Target, an HTH arsR-type domain-containing protein from bacteria: MFSVILIAINITRTSDCCSPVTEASLSTRDADNLSHGFAALADPVRLKLFSLIAASVDAETCACSLVKPTGRSQPTVSHHLKVLREAGLITGTKRGTWIWYRVNRDRLRVLQDVLG

Starting minibinder: NKKKKKKKRKKKMKKILFKKLSNILKRLKEGGKPASPSAAKEVLKLFEEVEVDDEEMMEIFYDLNEIKDYLQDDDGDFDEAKYQLQELIKKLA

A model of the two together, with the target as the first chain:
């Protein structure tokens, strides 16, 4: 389960993080950044939304299709999507009258790797 | 010059949004929650008209979408919708 340590000249990017915590302690800055990512996923509705977006056939999901599977109101879903987006876990694009969401795979990989 | 045309179009769009959203906020303050359905329709129309060509405009688009959701839904928080609308108007000033 261990990932190769990041090899990068400019490692200040959010996708260029951290040895697994089993190999080295985190800096205060890295712990702050990573905790926002984990905190965003630490909610049943947000984790469900994230999984729905991640599992979509084309790796993109229309905001219109996310309300029904969660059984929550549109404003509630929109709030949760905002939390995921602000944590860098998803990005959106406008397509006509809708926002289409995609998982930020680089951010996800950083969170996966730090846990070893 | 493409960059100057893009900047001019963005400035024009922000002025249109500022004026229209300010009018919507005024009507919400005067009409209360009963004004929410018509306000939501107006915000949705703006949502359709916004051109997203950079990160700033995409953030404005996210804000519009959230405001629309609060106004459109019977369970939506009316006071939160007004607050978010007021904050968006400040960004556009």
């Amino acid at each position: 389960m261990f990932s190769v340590i990041l090899i990068a000249i400019n490692i200040t990017r959010t996708s260029d993080c951290c040895s697994p915590v089993t190999e080295a302690s985190l800096s205060t800055r890295d712990a702050d950044n990573l905790s926002h990512g984990f905190a965003a996923l630490a909610d049943p509705v947000r984790l469900k939304l994230f999984s729905l977006i991640a599992a979509s056939v084309d790796a993109e999901t229309c905001a219109c299709s996310l309300v029904k599977p969660t059984g929550r109101s549109q404003p509630t879903v929109s709030h949760h999507l905002k939390v995921l987006r602000e944590a860098g876990l998803i990005t959106g694009t406008k397509r006509g009258t809708w926002i289409w969401y995609r998982v930020n795979r680089d951010r996800l990989r950083v969170l996966q790797d730090v846990l070893g | 010059n493409k960059k100057k045309k893009k900047k001019k179009r963005k400035k024009k769009m922000k002025k249109i949004l500022f004026k229209k959203l300010s009018n919507i906020l005024k009507r919400l303050k005067e009409g209360g929650k009963p004004a929410s359905p018509s306000a939501a329709k107006e915000v949705l129309k703006l949502f359709e008209e916004v051109e997203v060509d950079d990160e700033e405009m995409m953030e404005i688009f996210y804000d519009l979408n959230e405001i629309k959701d609060y106004l459109q839904d019977d369970d939506g928080d009316f006071d939160e919708a007004k607050y978010q609308l007021q904050e968006l108007i400040k960004k556009l000033a």

All structures and binding effects described here are computed, not measured experimentally.

## Mutant 1

Binding is evaluated for K68->R, which is predicted to help, and this mutant becomes the template for further replacements. Neither lysine nor arginine at this helix 3 position contacts the target steadily. Binder M58 gains packing against target I99, but the contacts offer no direct explanation at position 68.

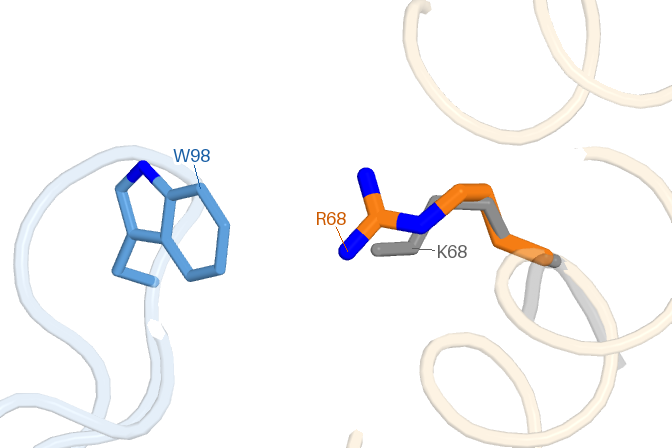
K68->R near target W98, with the old side chain in gray, the new one in orange and the target in blue. These views use one predicted model apiece and draw its polar contacts as dashes; some don't hold up in repeat predictions, and the text doesn't count them.

## Mutant 2

Carrying V52->I + D69->L, the binder is greatly impaired in predicted binding relative to the template, which is retained. Loop residue 52 loses most of its packing against target K94. In helix 3, leucine reaches target W98 but cannot supply aspartate's hydrogen bond to target S78. Either loss may matter, as may the withdrawal of binder M58 from target T93 and I99.

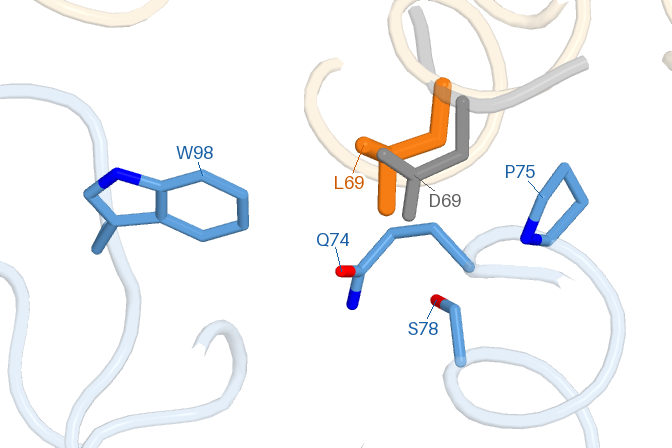
D69->L with target Q74, P75, S78 and W98.

## Mutant 3

The F47->V + F61->Y replacements sharply reduce predicted affinity and are dropped. In the template, F47 (helix 2) rests against target T97, and F61 (helix 3) against target K94 and I99. The mutant cannot be placed reliably on the target, so the effects of the smaller valine and the added hydroxyl remain unresolved.

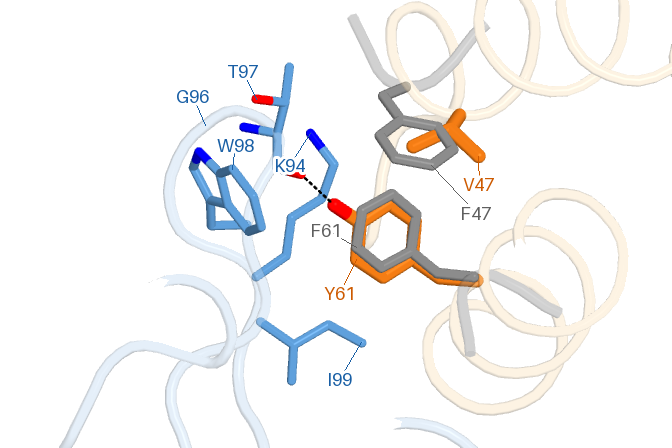
F47->V + F61->Y with target K94, G96, T97, W98 and I99.

## Mutant 4

With L44->F + F61->S, modelled binding weakens, and the template stands. Residue 44 in helix 2 still meets target T97, whereas S61 only grazes target K94 and I99. Loss of the large nonpolar side chain over these strand residues is the likely cause, even though binder F47 now packs against both.

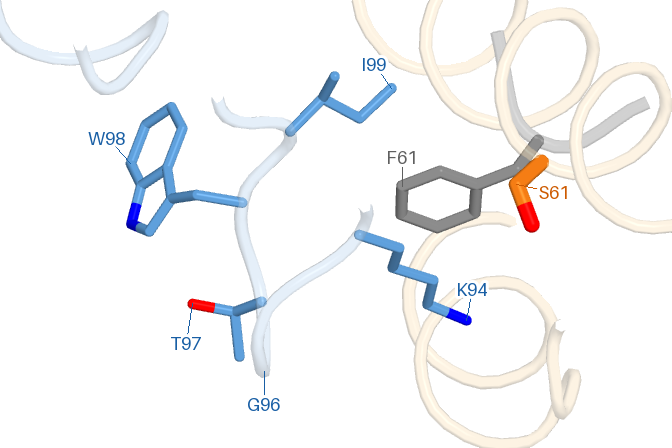
F61->S with target K94, G96, T97, W98 and I99.

## Mutant 5

Introduced into the binder, M58->G + E66->N + D73->E gives a severely compromised predicted affinity and is not kept. In the template, M58 contacts target T93 and I99, E66 pairs with target K82, and loop residue D73 touches target P75. No dependable complex emerges for the mutant. Glycine removes a packing side chain and may loosen helix 3, but its share of the loss is unknown.

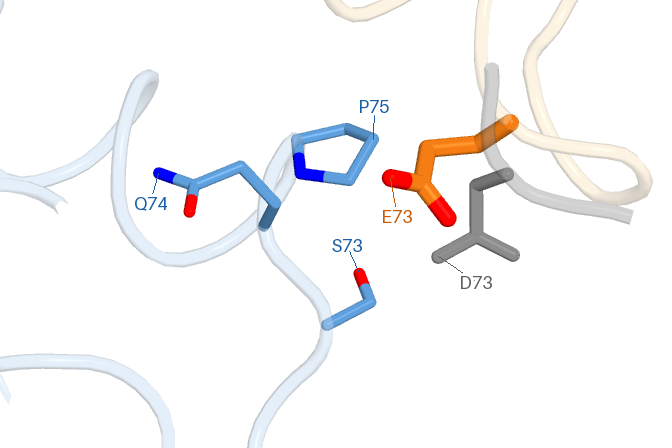
D73->E with target S73, Q74 and P75.

## Mutant 6

Binding is evaluated for M58->L + D69->E, which is predicted to hurt it greatly and is discarded. The binder's placement becomes uncertain. Both helix 3 replacements preserve chemical character, suggesting that shape matters where M58 meets target T93 and I99, or length where D69 hydrogen-bonds to target S78.

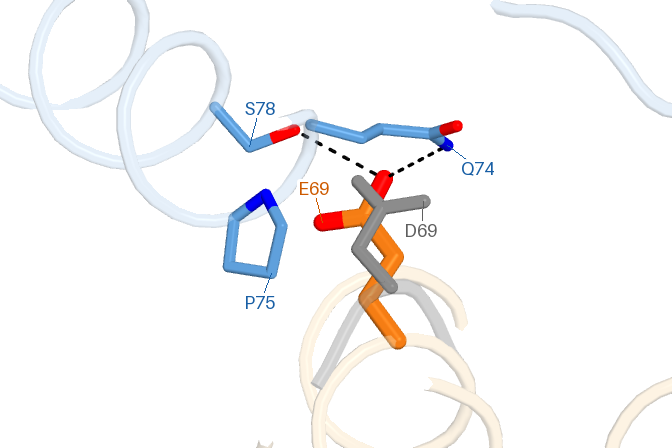
D69->E with target Q74, P75 and S78.

## Mutant 7

Carrying Y62->F, the binder is impaired in computed binding, so the template keeps its tyrosine. The ring, on helix 3, still lies against target R85, G92, I99 and Y101, but the hydrogen bond to the G92 backbone disappears. Because only the hydroxyl is removed, that bond probably accounts for the difference.

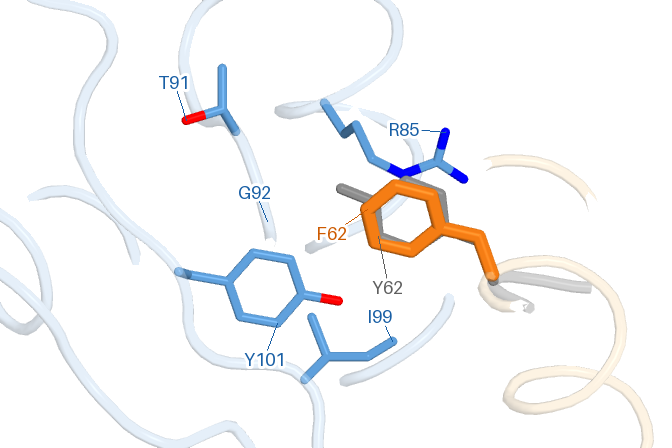
Y62->F with target R85, T91, G92, I99 and Y101.

## Mutant 8

The N65->R replacement is neutral with respect to predicted affinity and is not adopted. From helix 3, arginine retains asparagine's contact with target I99, reaches W98 and hydrogen-bonds to the T97 backbone. The cost of ordering a long, flexible side chain may cancel these gains.

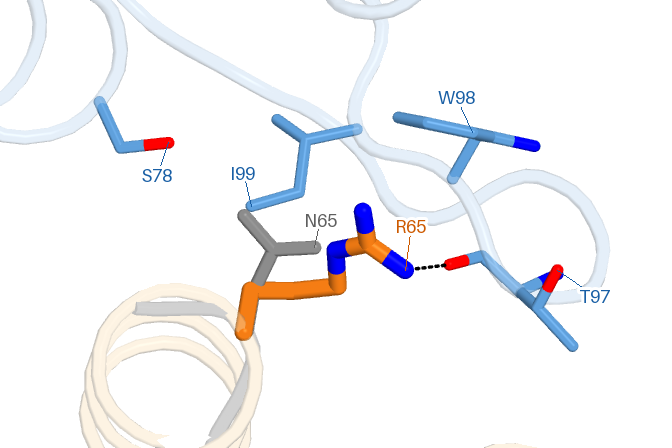
N65->R with target S78, T97, W98 and I99.

## Mutant 9

With F61->Y + Y62->L, predicted binding weakens markedly, and the template is unchanged. The mutant has no well-defined bound position. Leucine lacks both the ring that covers target R85, I99 and Y101 and the hydroxyl that bonds to target G92. F61->Y may also contribute by adding a polar group near target K94 and I99.

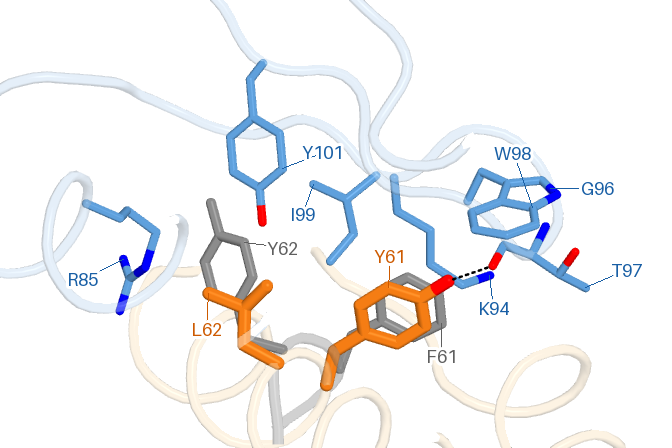
F61->Y + Y62->L with target R85, K94, G96, T97, W98, I99 and Y101.

## Mutant 10

Introduced together, F47->T + V50->Q + Y62->K severely compromise the expected affinity and are set aside. The bound arrangement is unreliable. In the template, F47 and V50 form backbone hydrogen bonds with target K94, which the replacements might disturb. Lysine at 62 also removes the aromatic ring and could repel target R85.

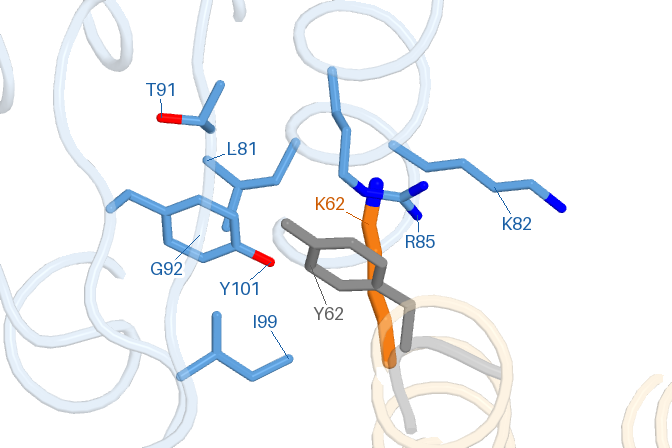
Y62->K, with the mutant superimposed on the template's pose, beside target L81, K82, R85, T91, G92, I99 and Y101.

## Mutant 11

Binding is evaluated for F47->L + D73->Y, which is predicted to help, making this the new template. L47 preserves packing against target T97, and Y73 extends the loop's contact from target P75 to Q74. Binder F61 gains target T97 and W98, and binder N65 bonds to the T97 backbone. This broader coverage may outweigh the lost backbone hydrogen bonds from residues 47 and 50 to target K94, though neither replacement can be credited alone.

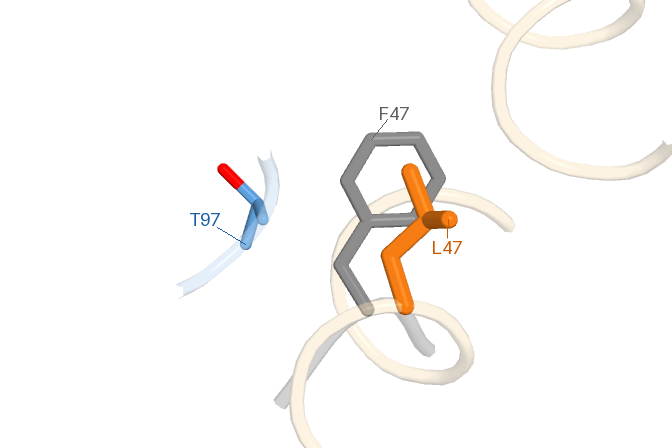
F47->L with target T97.

## Mutant 12

Carrying N65->Y, the binder is essentially unchanged in predicted binding, and the template stays. Tyrosine keeps the contact with target I99 and adds W98, but gives up the hydrogen bond to the target T97 backbone. The exchange appears roughly even.

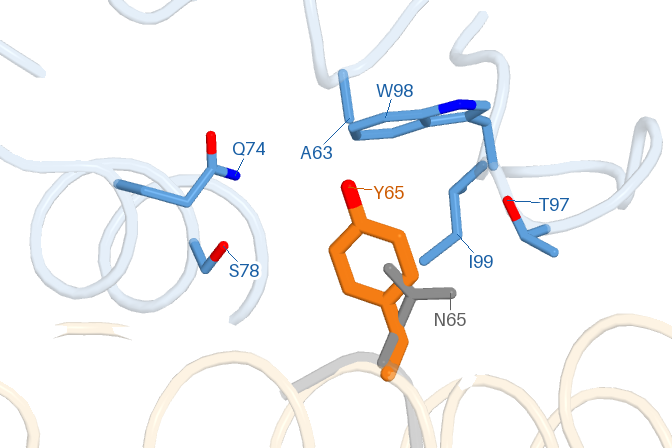
N65->Y with target A63, Q74, S78, T97, W98 and I99.

## Mutant 13

The E48->F + E59->P + D75->T replacements reduce computed affinity and are rejected. Residue 48 in helix 2 still contacts target T97. Proline abolishes the salt bridge from E59 to target R85 and may distort helix 3, while loop residue 75 trades its hydrogen bond to target S73 for simple packing. Either polar loss could contribute.

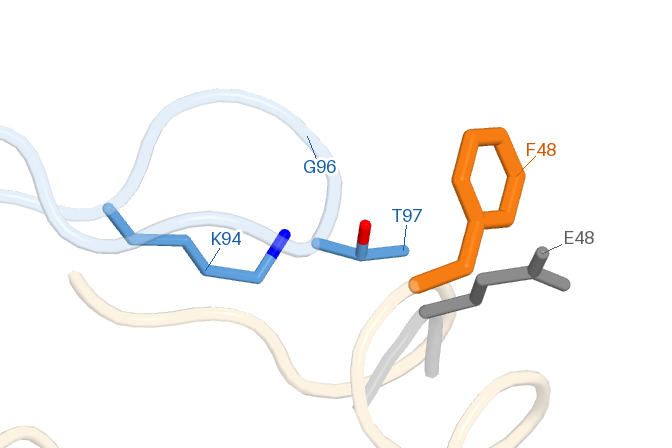
E48->F with target K94, G96 and T97.

## Mutant 14

With L44->A, predicted binding weakens, and leucine is retained. Alanine scarcely reaches target T97, against which leucine packs. This helix 2 position appears to need enough length to span the gap to the target loop.

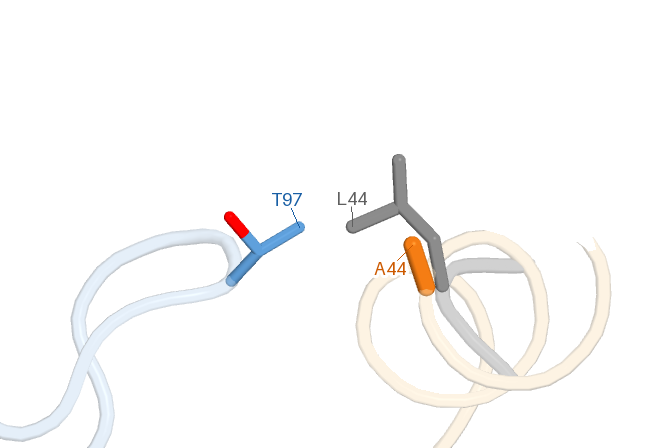
L44->A with target T97.

## Mutant 15

Introduced into the binder, F61->L + Y70->I gives a heavily compromised modelled affinity and is not carried forward. L61 still meets target K94 and I99 but no longer T97 or W98, and I70, further along helix 3, only brushes target P75. Binder L47 also loses its packing against T97, and binder N65 its hydrogen bond there. The smaller aliphatic side chains probably cover too little surface at one or both sites.

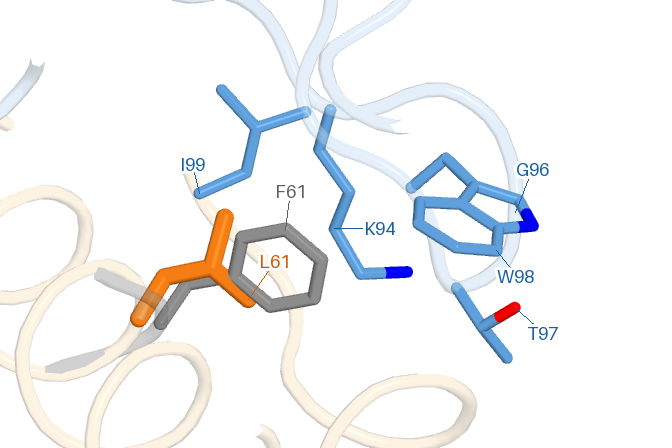
F61->L with target K94, G96, T97, W98 and I99.

## Mutant 16

Binding is evaluated for E66->Y, which is predicted to help and enters the template. Glutamate forms a salt bridge with target K82, whereas tyrosine lies along the target helix against S78, H79 and K82. Binder D69 also gains packing against S78. A broad ring evidently suits this surface better than the charge pair, perhaps because it buries more of the helix.

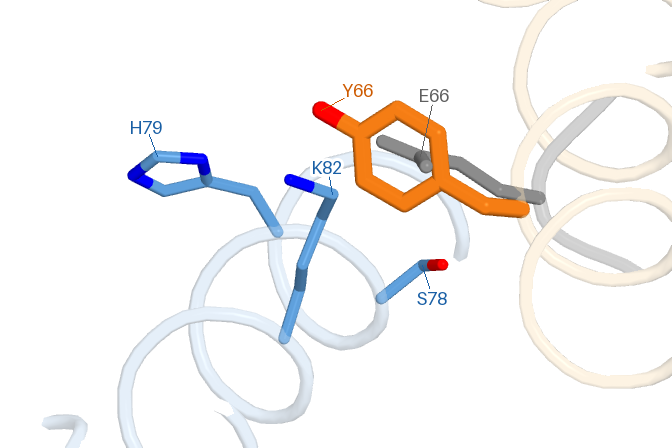
E66->Y with target S78, H79 and K82.

## Mutant 17

Carrying I16->Y + L44->E + N65->S, the binder is improved in predicted binding and becomes the template. E44 keeps leucine's packing against target T97 and adds a hydrogen bond to it. S65 still touches target I99, while binder R68 takes over the bond to the T97 backbone and meets target W98, possibly because serine leaves room. Residue 16 in helix 1 has no stable target contact before or after. The individual contributions are not separated.

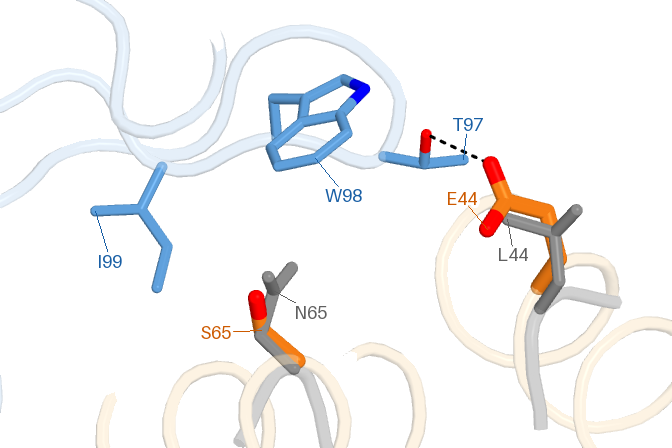
L44->E + N65->S with target T97, W98 and I99.

## Mutant 18

The F61->M replacement is about neutral for predicted affinity, and phenylalanine stays. Methionine maintains packing against target K94, T97 and I99 but loses W98, while binder L47 and V50 regain backbone hydrogen bonds to K94. A long nonpolar side chain can apparently stand in for the ring.

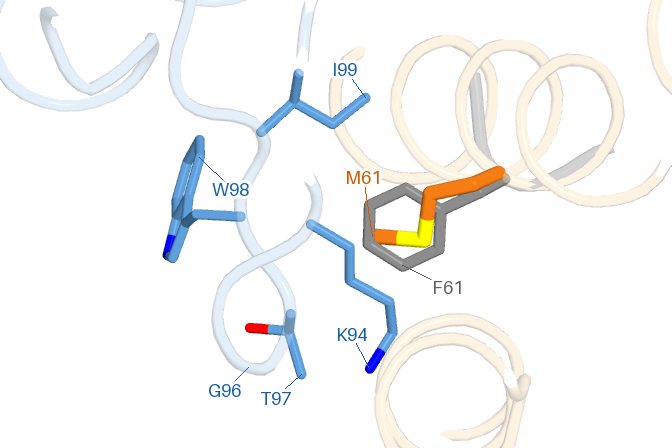
F61->M with target K94, G96, T97, W98 and I99.

## Resulting design

The best design is mutant 17, which carries I16->Y + L44->E + F47->L + N65->S + E66->Y + K68->R + D73->Y. It is predicted to bind far better than the starting design, with a confidently modelled interface.

Final sequence: NKKKKKKKRKKKMKKYLFKKLSNILKRLKEGGKPASPSAAKEVEKLLEEVEVDDEEMMEIFYDLSYIRDYLQYDDGDFDEAKYQLQELIKKLA

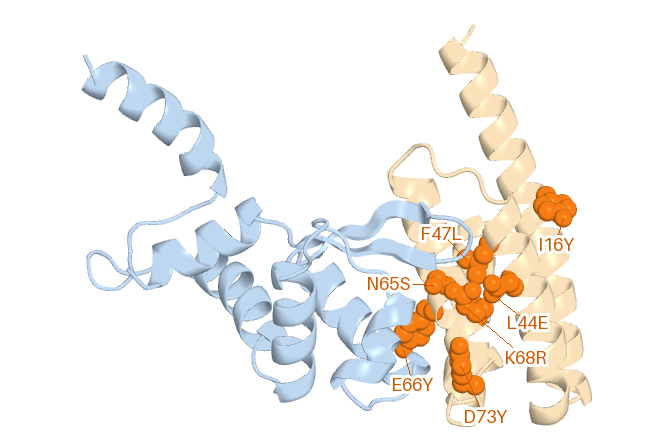
The final complex, with the target in pale blue, the binder in pale orange and side chains that differ from the start as orange spheres.

## Target preferences

The predictions favor a binder whose helix 3 lays large side chains across the target's strands and adjacent helix. Position 61 suits phenylalanine or methionine over target K94, T97 and I99. Tyrosine is preferred at 62, where its hydroxyl reaches the target G92 backbone, and at 66, against target S78, H79 and K82. Binder position 44 needs enough reach to meet target T97, whereas 65 tolerates varied side chains.

Evidence from combined replacements is less direct. It supports binder M58 against the strands, L47 against target T97, and Y70 and Y73 around target P75. It also supports keeping binder E59, D69 and D75 acidic, as partners for target R85, S78 and S73, respectively.

The predictions disfavor alanine at 44 and removal of the Y62 hydroxyl. They also disfavor the tested combinations that place serine, leucine or tyrosine at 61, put glycine or proline into helix 3, or alter M58 and D69, even conservatively.